# Minibinder mutations against a histidine phosphatase family protein

The binder covers a surface made mostly of loops on its target, a histidine phosphatase family protein. The site includes a cluster of arginines and histidines, a helix proline and two acidic patches. All structures and outcomes here are computed, with effects on binding judged from models of the complex instead of measurements.

Target sequence: MRELILLRHAEATPHGKEGKDDRERKLTEHGKSEARAAGQWLAEHKVTYDRVLCSPSERTRETAALALGQIEPSYEDSIYDATVGDLYDLLDKHAGDERVVLVGHNPGIEQLVAFLVEGRSEDYRGMPPAGMARLVFDGPLEPGKAKLETFWSPPN

Starting binder, 64 residues: MSVFEEIGDYLEDFLKYLLKQQSAYSKYFRKIGKVENVEEVLEKAKEFLSDEEIRELYESFLNQ

Predicted complex (target, then binder):
């Protein structure tokens, strides 16, 4: 039994508000509360994980720090601006890790949920800021073979 | 003023995003057709997408 948690970064300032570099967009104060709520949910449900894969952008770093706390992420450039294929390829390299959290961005993350659970990815729009999908599966990562165990998002 | 003039300095970044993320926006790319570079994305988007559709895509880009 393998587990994958797909976590979208919490609410961040929009592109262009803090400069031209999208990677430097920071969480809003509301976004910080969202990420803390995700962390509280994980702690309350005693969710464990062996590896955290995180986009290097500021908003994903801040989300991981607030939600995942004590574990040092592996920062993976390929998560930033990732397509479904990019994420799939990255996760394939981590087939030896039984419980992975991936912290990243839409549209790639929300499409990956649909791809792994339903075998399709186009037009899926279901991952809100700080939303997470906990997927369970056996063996290699294959389209349509994962079970969506939990979908959680912060209350508003 | 056109939607593309409103986008201004971020236009090239936006077009690169669309080019990379075509599969995520398949309902729009079914209208646009096959594209291989940012200039084609711009030309086809001007021809086949409404201003509202372009604004929807731009909002997604801003909040990725």
């Amino acid at each position: 039994m393998r587990e994958l948690i797909l976590l979208r970064h919490a609410e961040a300032t929009p592109h262009g508000k803090e400069g031209k570099d999208d990677r430097e967009r920071k969480l809003t104060e509301h976004g910080k509360s969202e990420a803390r709520a995700a962390g509280q949910w994980l702690a309350e449900h005693k969710v464990t994980y062996d590896r955290v894969l995180c986009s290097p952008s500021e908003r994903t770093r801040e989300t991981a720090a607030l939600a995942l706390g004590q574990i040092e992420p592996s920062y993976e450039d390929s998560i930033y601006d990732a397509t479904v294929g990019d994420l799939y390829d990255l996760l394939d390299k981590h087939a030896g890790d039984e419980r992975v959290v991936l912290v990243g961005h839409n549209p790639g993350i929300e499409q990956l949920v649909a791809f792994l659970v339903e075998g399709r990815s186009e037009d899926y729009r279901g991952m809100p800021p700080a939303g997470m999908a906990r997927l369970v599966f056996d063996g290699p990562l294959e389209p349509g073979k994962a079970k969506l165990e939990t979908f959680w998002s912060p209350p508003n | 003023m056109s939607v593309f003039e409103e986008i201004g300095d971020y236009l090239e970044d936006f077009l690169k995003y669309l080019l990379k993320q075509q599969s995520a926006y398949s309902k729009y790319f079914r209208k646009i057709g096959k594209v291989e570079n940012v200039e084609e994305v711009l030309e086809k988007a001007k021809e086949f997408l409404s201003d509202e559709e372009i604004r929807e895509l731009y909002e997604s880009f801003l909040n990725q």

At the start, binder helix 2 lies against target D81 to T83 and P107, while helix 3 meets target E122 and D123. The binder's C-terminal end rests on target H15 and forms backbone hydrogen bonds with target R8, H9, R25 and R59. Each variant is built from and compared with the baseline, the best design so far.

## A24G/Y25G

A24G/Y25G gives a large predicted loss. Binder A24, at the end of helix 2, sits against target P107 and bonds to target R125 through its backbone, while loop residue Y25 only grazes both. The variant cannot be placed reliably on the target. Adjacent glycines may make this turn too flexible.

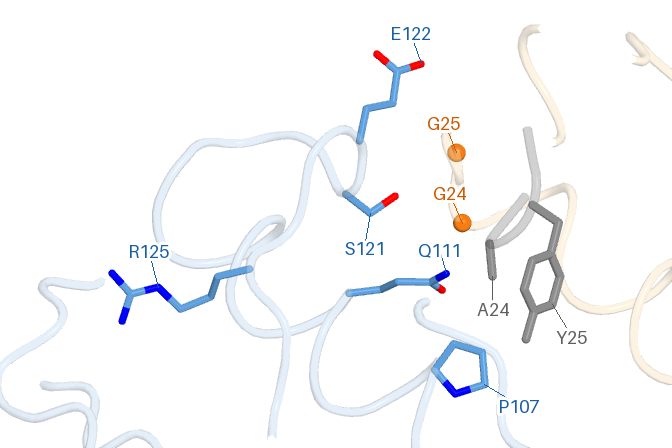
A24G/Y25G near target P107, Q111 and R125, with old side chains in gray, new ones in orange and target residues in blue. In every panel, a dashed line is a polar contact in that particular model; the discussion ignores those that don't recur across predictions.

## K20E/S23R/R30T

A large predicted loss follows K20E/S23R/R30T. In the baseline, binder K20 forms a salt bridge with target D86, R30 pairs with target E122 and D123, and S23 brushes target Q111 and E122. No dependable complex emerges. Charge repulsion between the new glutamate and target D81 and D86 is one plausible contributor.

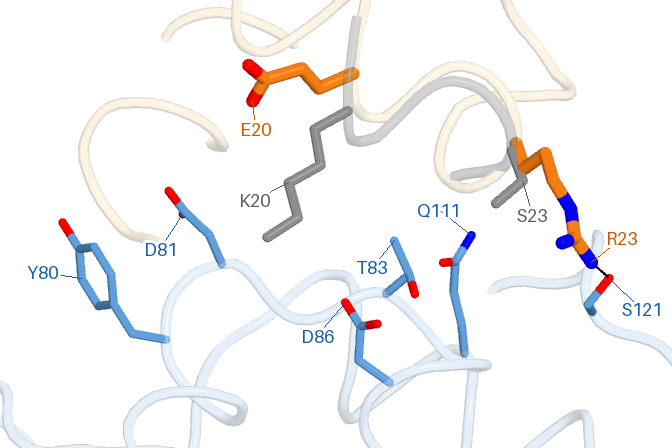
K20E and S23R with target D81, T83, D86 and Q111.

## Y25I/L62A

With Y25I/L62A, the predicted loss is large. Binder L62 in helix 5 leans on target H15 and makes backbone hydrogen bonds to target H15 and R25. Alanine offers less packing surface, and a branched isoleucine may fit the loop at 25 poorly, but the variant's placement is too uncertain to tell.

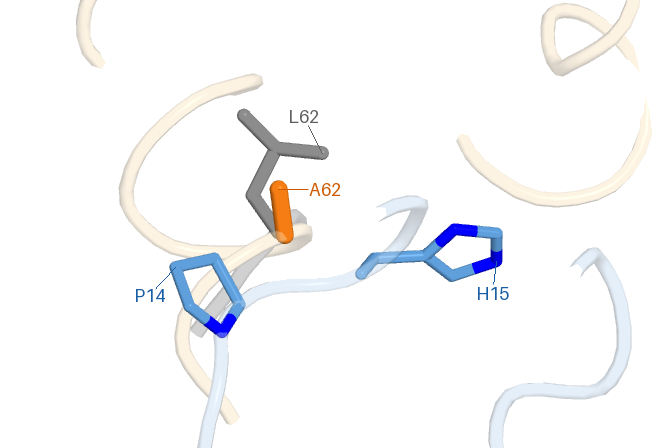
L62A beside target P14 and H15, with the variant laid onto the earlier design's pose.

## Y17F/R30N

Y17F/R30N leaves the prediction about level, so the baseline stays. Binder F17 lies against target P107 as tyrosine does, suggesting that the hydroxyl is dispensable. N30 gives up the salt bridges to target E122 and D123, and binder S26 loses some contact with the same pair. Binder Y25 settles onto P107, which may compensate.

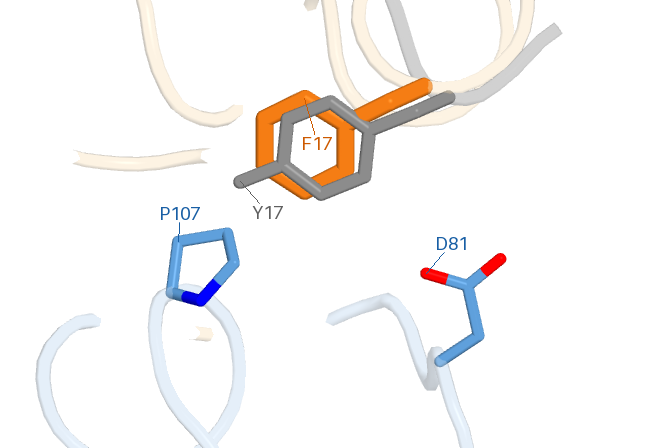
Y17F with target D81 and P107.

## Y10I/S23R/F61H

Y10I/S23R/F61H produces a large predicted loss. Binder Y10 in helix 2 and F61 in helix 5 both touch target H15 in the baseline, with Y10 also covering target G16. The variant has no trustworthy docked position. Changing both rings could disturb the packing around H15, although S23R may also contribute.

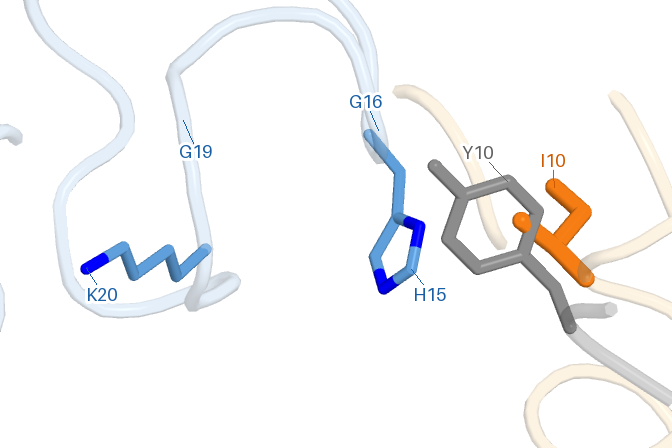
Y10I near target H15 and G16.

## D9F/Y25L

The result for D9F/Y25L is a large predicted loss. Both are binder loop positions: D9 has no lasting target contact, and Y25 only skims target P107 and R125. These sparse contacts do not explain why the model finds no reliable complex.

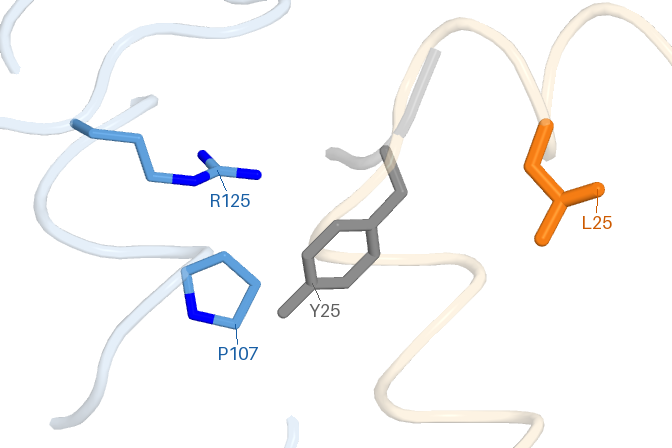
Y25L near target P107 and R125, with the variant superimposed on the earlier design's pose.

## Q21H/A24L

Q21H/A24L brings a large predicted loss. Binder Q21 in helix 2 hydrogen-bonds to the backbone of target D81 and A82, and both Q21 and A24 touch target P107. Leucine may be too bulky for alanine's place, but without a credible bound model the two effects remain unresolved.

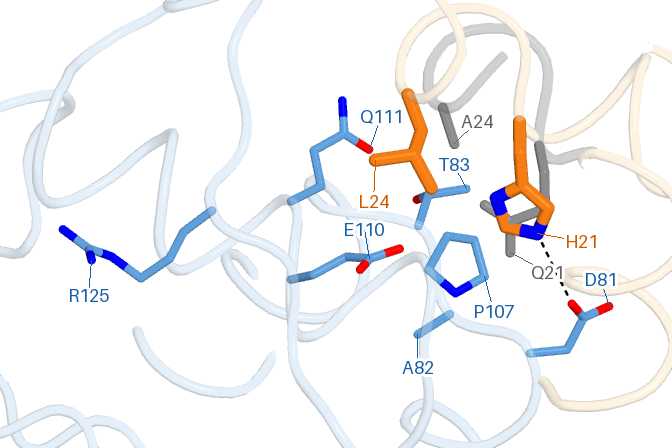
Q21H/A24L among target D81, A82, P107 and R125.

## D9E/Q64R

D9E/Q64R yields a predicted gain and becomes the baseline. The binder's terminal R64 keeps the backbone hydrogen bonds to target H9, R25 and R59. It adds salt bridges with target D22 and D81 and a hydrogen bond to target H15. Binder E9, like D9, makes no steady contact, so the new charge pairing is the likelier cause. Elsewhere, binder Y25 gains packing against target P107, while S26 and R30 lose some contacts at target E122 and D123.

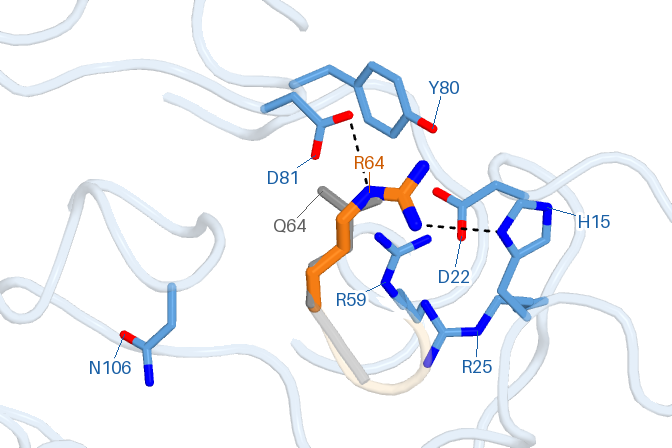
Q64R with target H15, D22, R25, R59 and D81.

## Q21F/F61I

For Q21F/F61I, the outcome is a predicted loss. Binder F21 spreads over target D81 to T83 and P107, but its ring cannot replace glutamine's hydrogen bonds. I61 loses contact with target H15, and binder R64 also drops its bond to that histidine. Either the missing polar group or the reduced cover of H15 could be responsible.

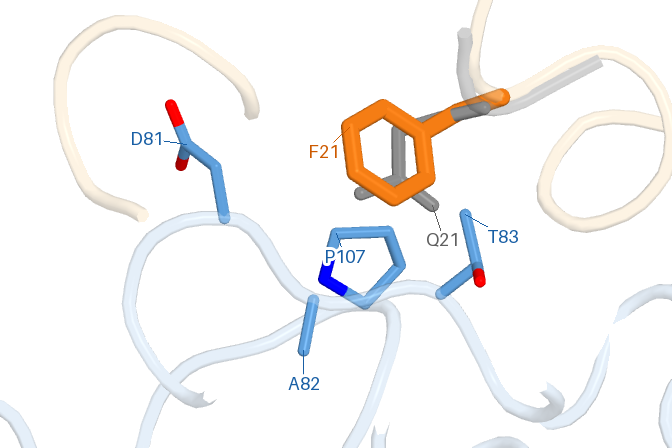
Q21F against target D81, A82, T83 and P107.

## F61Y/R64H

F61Y/R64H leads to a large predicted loss. Binder Y61 stays against target H15 and adds a hydrogen bond to it. H64 retains the backbone bonds but trades the salt bridges with target D22 and D81 for hydrogen bonds, and no longer bonds to H15. Much of the interface survives, so the contacts do not readily explain the size of the loss.

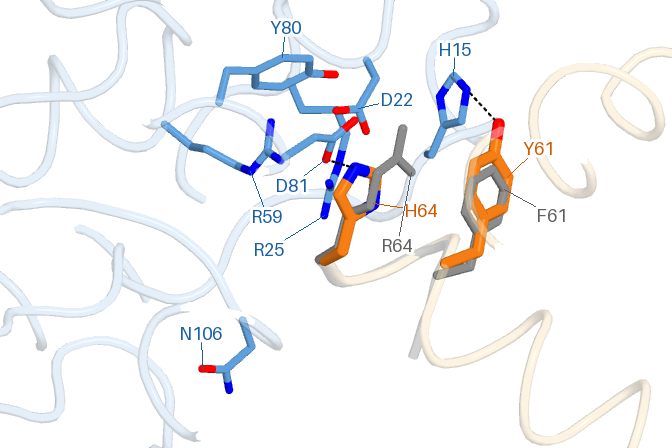
R64H and F61Y with target H15, D22 and D81.

## K27S/R64A

A predicted gain comes with K27S/R64A, and both mutations are carried forward. In helix 3, binder S27 hydrogen-bonds to target D123, where lysine has no stable contact. A64 sheds arginine's side-chain interactions but keeps the backbone bonds. Binder K20 now forms a salt bridge with target D81, and binder Q21 gains a hydrogen bond to it. Removing arginine may free that aspartate for helix 2, though the two mutations are not tested separately.

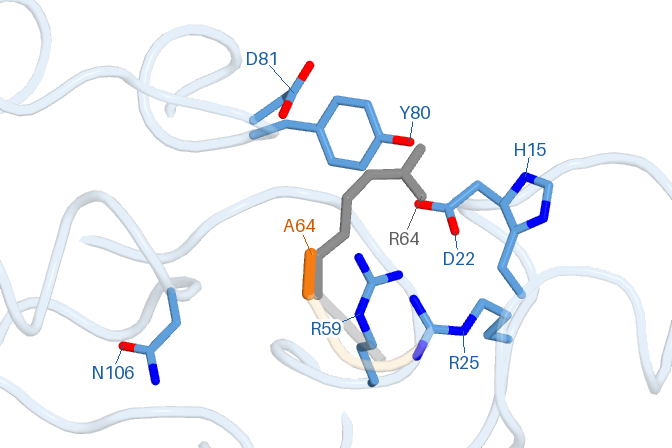
R64A with target D22, R25, R59 and D81.

## Q21H/A64Y

Q21H/A64Y makes little predicted difference and is not kept. Binder H21 loses the bonds to the backbone of target D81 and A82, but still hydrogen-bonds to D81 and lies against target D81, T83 and P107. Y64 bonds to target D22 and Y80 while losing the backbone bond to target H9. These exchanges may roughly cancel.

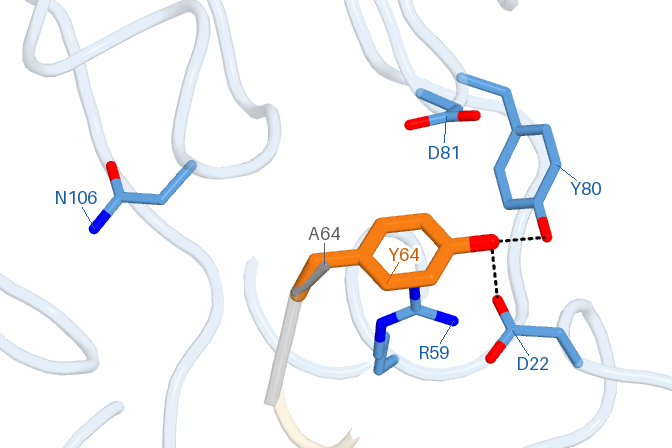
A64Y beside target D22, Y80 and D81.

## S23R/S27Q

S23R/S27Q results in a predicted loss. Binder R23 loses serine's backbone hydrogen bond to target Q111 and merely brushes target E122. Q27 no longer holds target D123, and binder S26 loses its bond to that residue's backbone. Binder K20 and Q21 also give up polar contacts with target D81. Longer side chains seem to fit poorly around this turn.

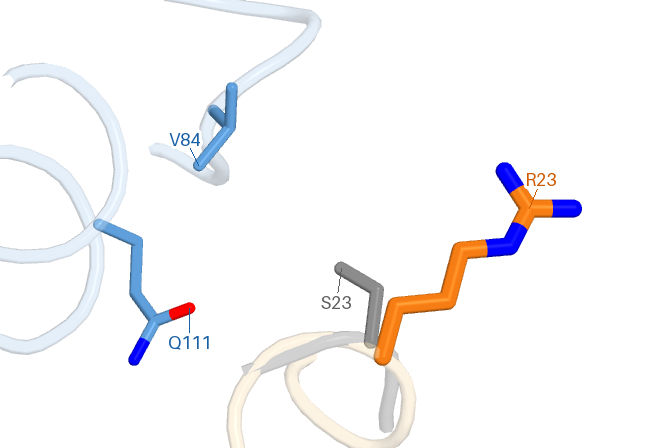
S23R near target V84 and Q111.

## Y17M/R30A

The prediction is essentially unchanged by Y17M/R30A, and the baseline stands. Binder M17 loses the ring's contact with target P107, while A30 removes an arginine that by now hardly reaches target E122. Some contacts from binder K20 and Q21 to target D81 also disappear. Neither replaced side chain appears essential.

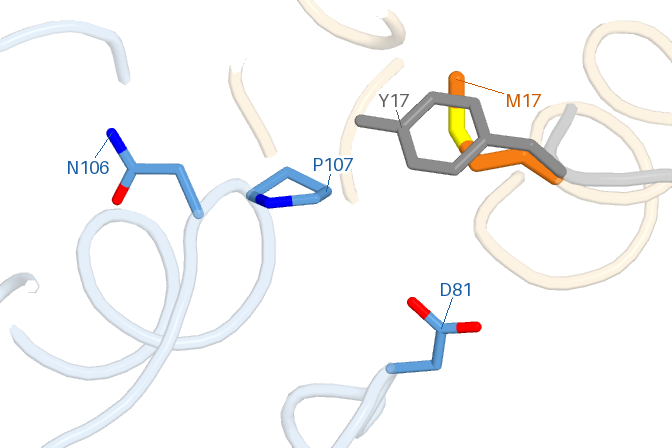
Y17M with target D81, N106 and P107.

## Y10S/Y25K/A64E

Y10S/Y25K/A64E shows a large predicted loss. In the baseline, binder Y10 covers target H15 and G16, and Y25 rests on target P107 and R125. The variant cannot be docked with confidence. Besides removing both rings, it could bring like charges together: K25 near target R125, and E64 near target D22 and D81.

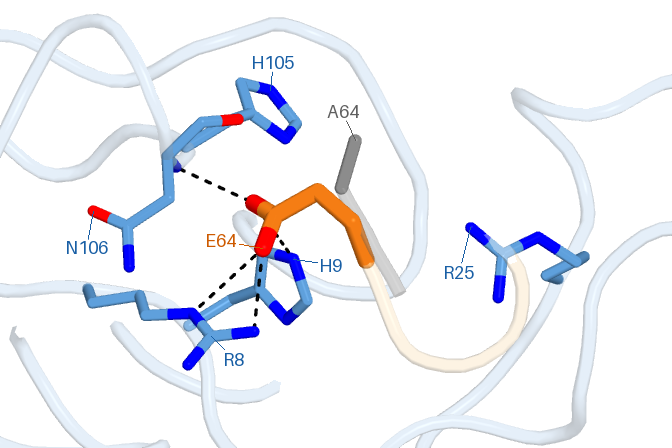
A64E with target R8, H9, R25, H105 and N106.

## Q21F/F61Y/A64Y

Together, Q21F/F61Y/A64Y give a large predicted loss. Binder F21 replaces hydrogen bonds at target D81 and A82 with packing, and binder K20 loses its salt bridge to D81. Y61 adds a bond to target H15. Y64 bonds to D81 and lies along target H105 to P107, losing its backbone bond to target H9. The added aromatic contact apparently fails to offset the disrupted polar network.

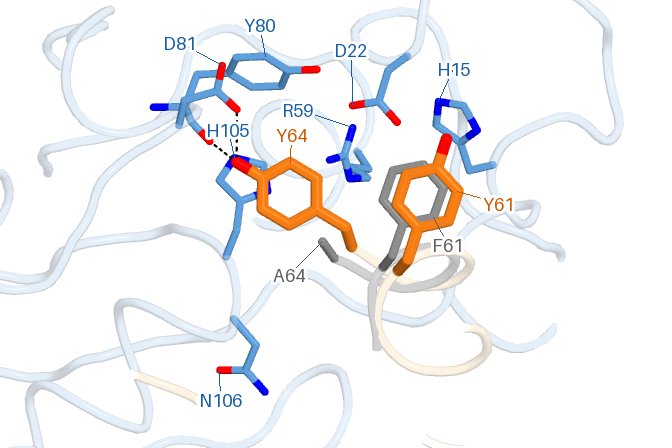
A64Y and F61Y with target H15, D81, H105 and N106.

## Y10L/Q21H/S23G

Y10L/Q21H/S23G gives a predicted gain and becomes the baseline. Binder L10 preserves the packing against target H15 and G16 without tyrosine's hydrogen bond to G16. H21 gives up the bonds to the target backbone, but bonds to the D81 side chain and contacts target T83 and P107. G23 loses the backbone bond to target Q111. The contacts do not clearly explain the gain, and Q21H cannot take sole credit, having also appeared in a neutral variant and a losing one.

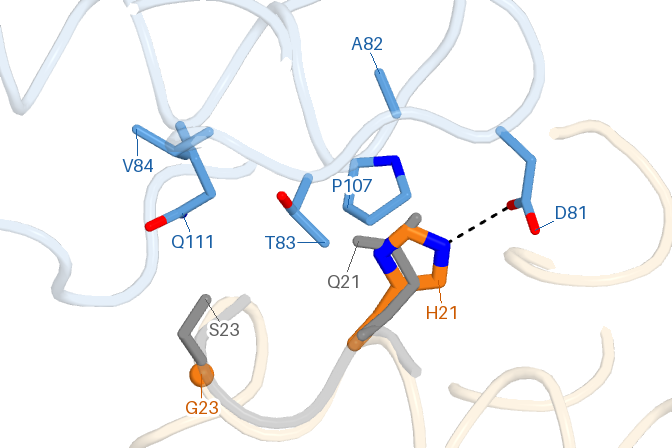
Q21H and S23G with target D81, T83, P107 and Q111.

## D9E/Y10L/Q21H/S23G/K27S/Q64A

These accumulated mutations make up the best design, which has a confidently modelled interface and a large predicted gain over the start.

Final binder: MSVFEEIGELLEDFLKYLLKHQGAYSSYFRKIGKVENVEEVLEKAKEFLSDEEIRELYESFLNA

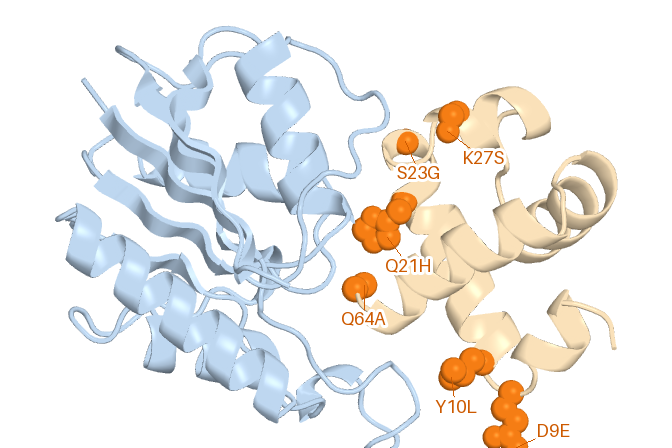
The final complex, with the target in pale blue, the binder in pale orange and side chains that differ from the start as orange spheres.

## What this target wants from a binder

The predictions favor hydrophobic packing around target H15, supplied by binder L10, F61 and L62. At target D81, they favor a positive K20 and a hydrogen-bonding histidine or glutamine at binder position 21. Small A24 and aromatic Y25 cover target P107, while the short, polar S26 and S27 engage target D123. The backbone of binder residues 62 to 64 holds target R8, H9, R25 and R59, so alanine suffices at 64. Binder positions 17 and 30 appear more tolerant.

The predictions disfavor every variant that replaces binder A24, Y25 or F61, or introduces phenylalanine at 21 or arginine at 23. Glutamate at 20 or 64 and alanine at 62 each accompany a large predicted loss. All of these come paired with other mutations, so they are choices to avoid provisionally, with their individual costs unknown.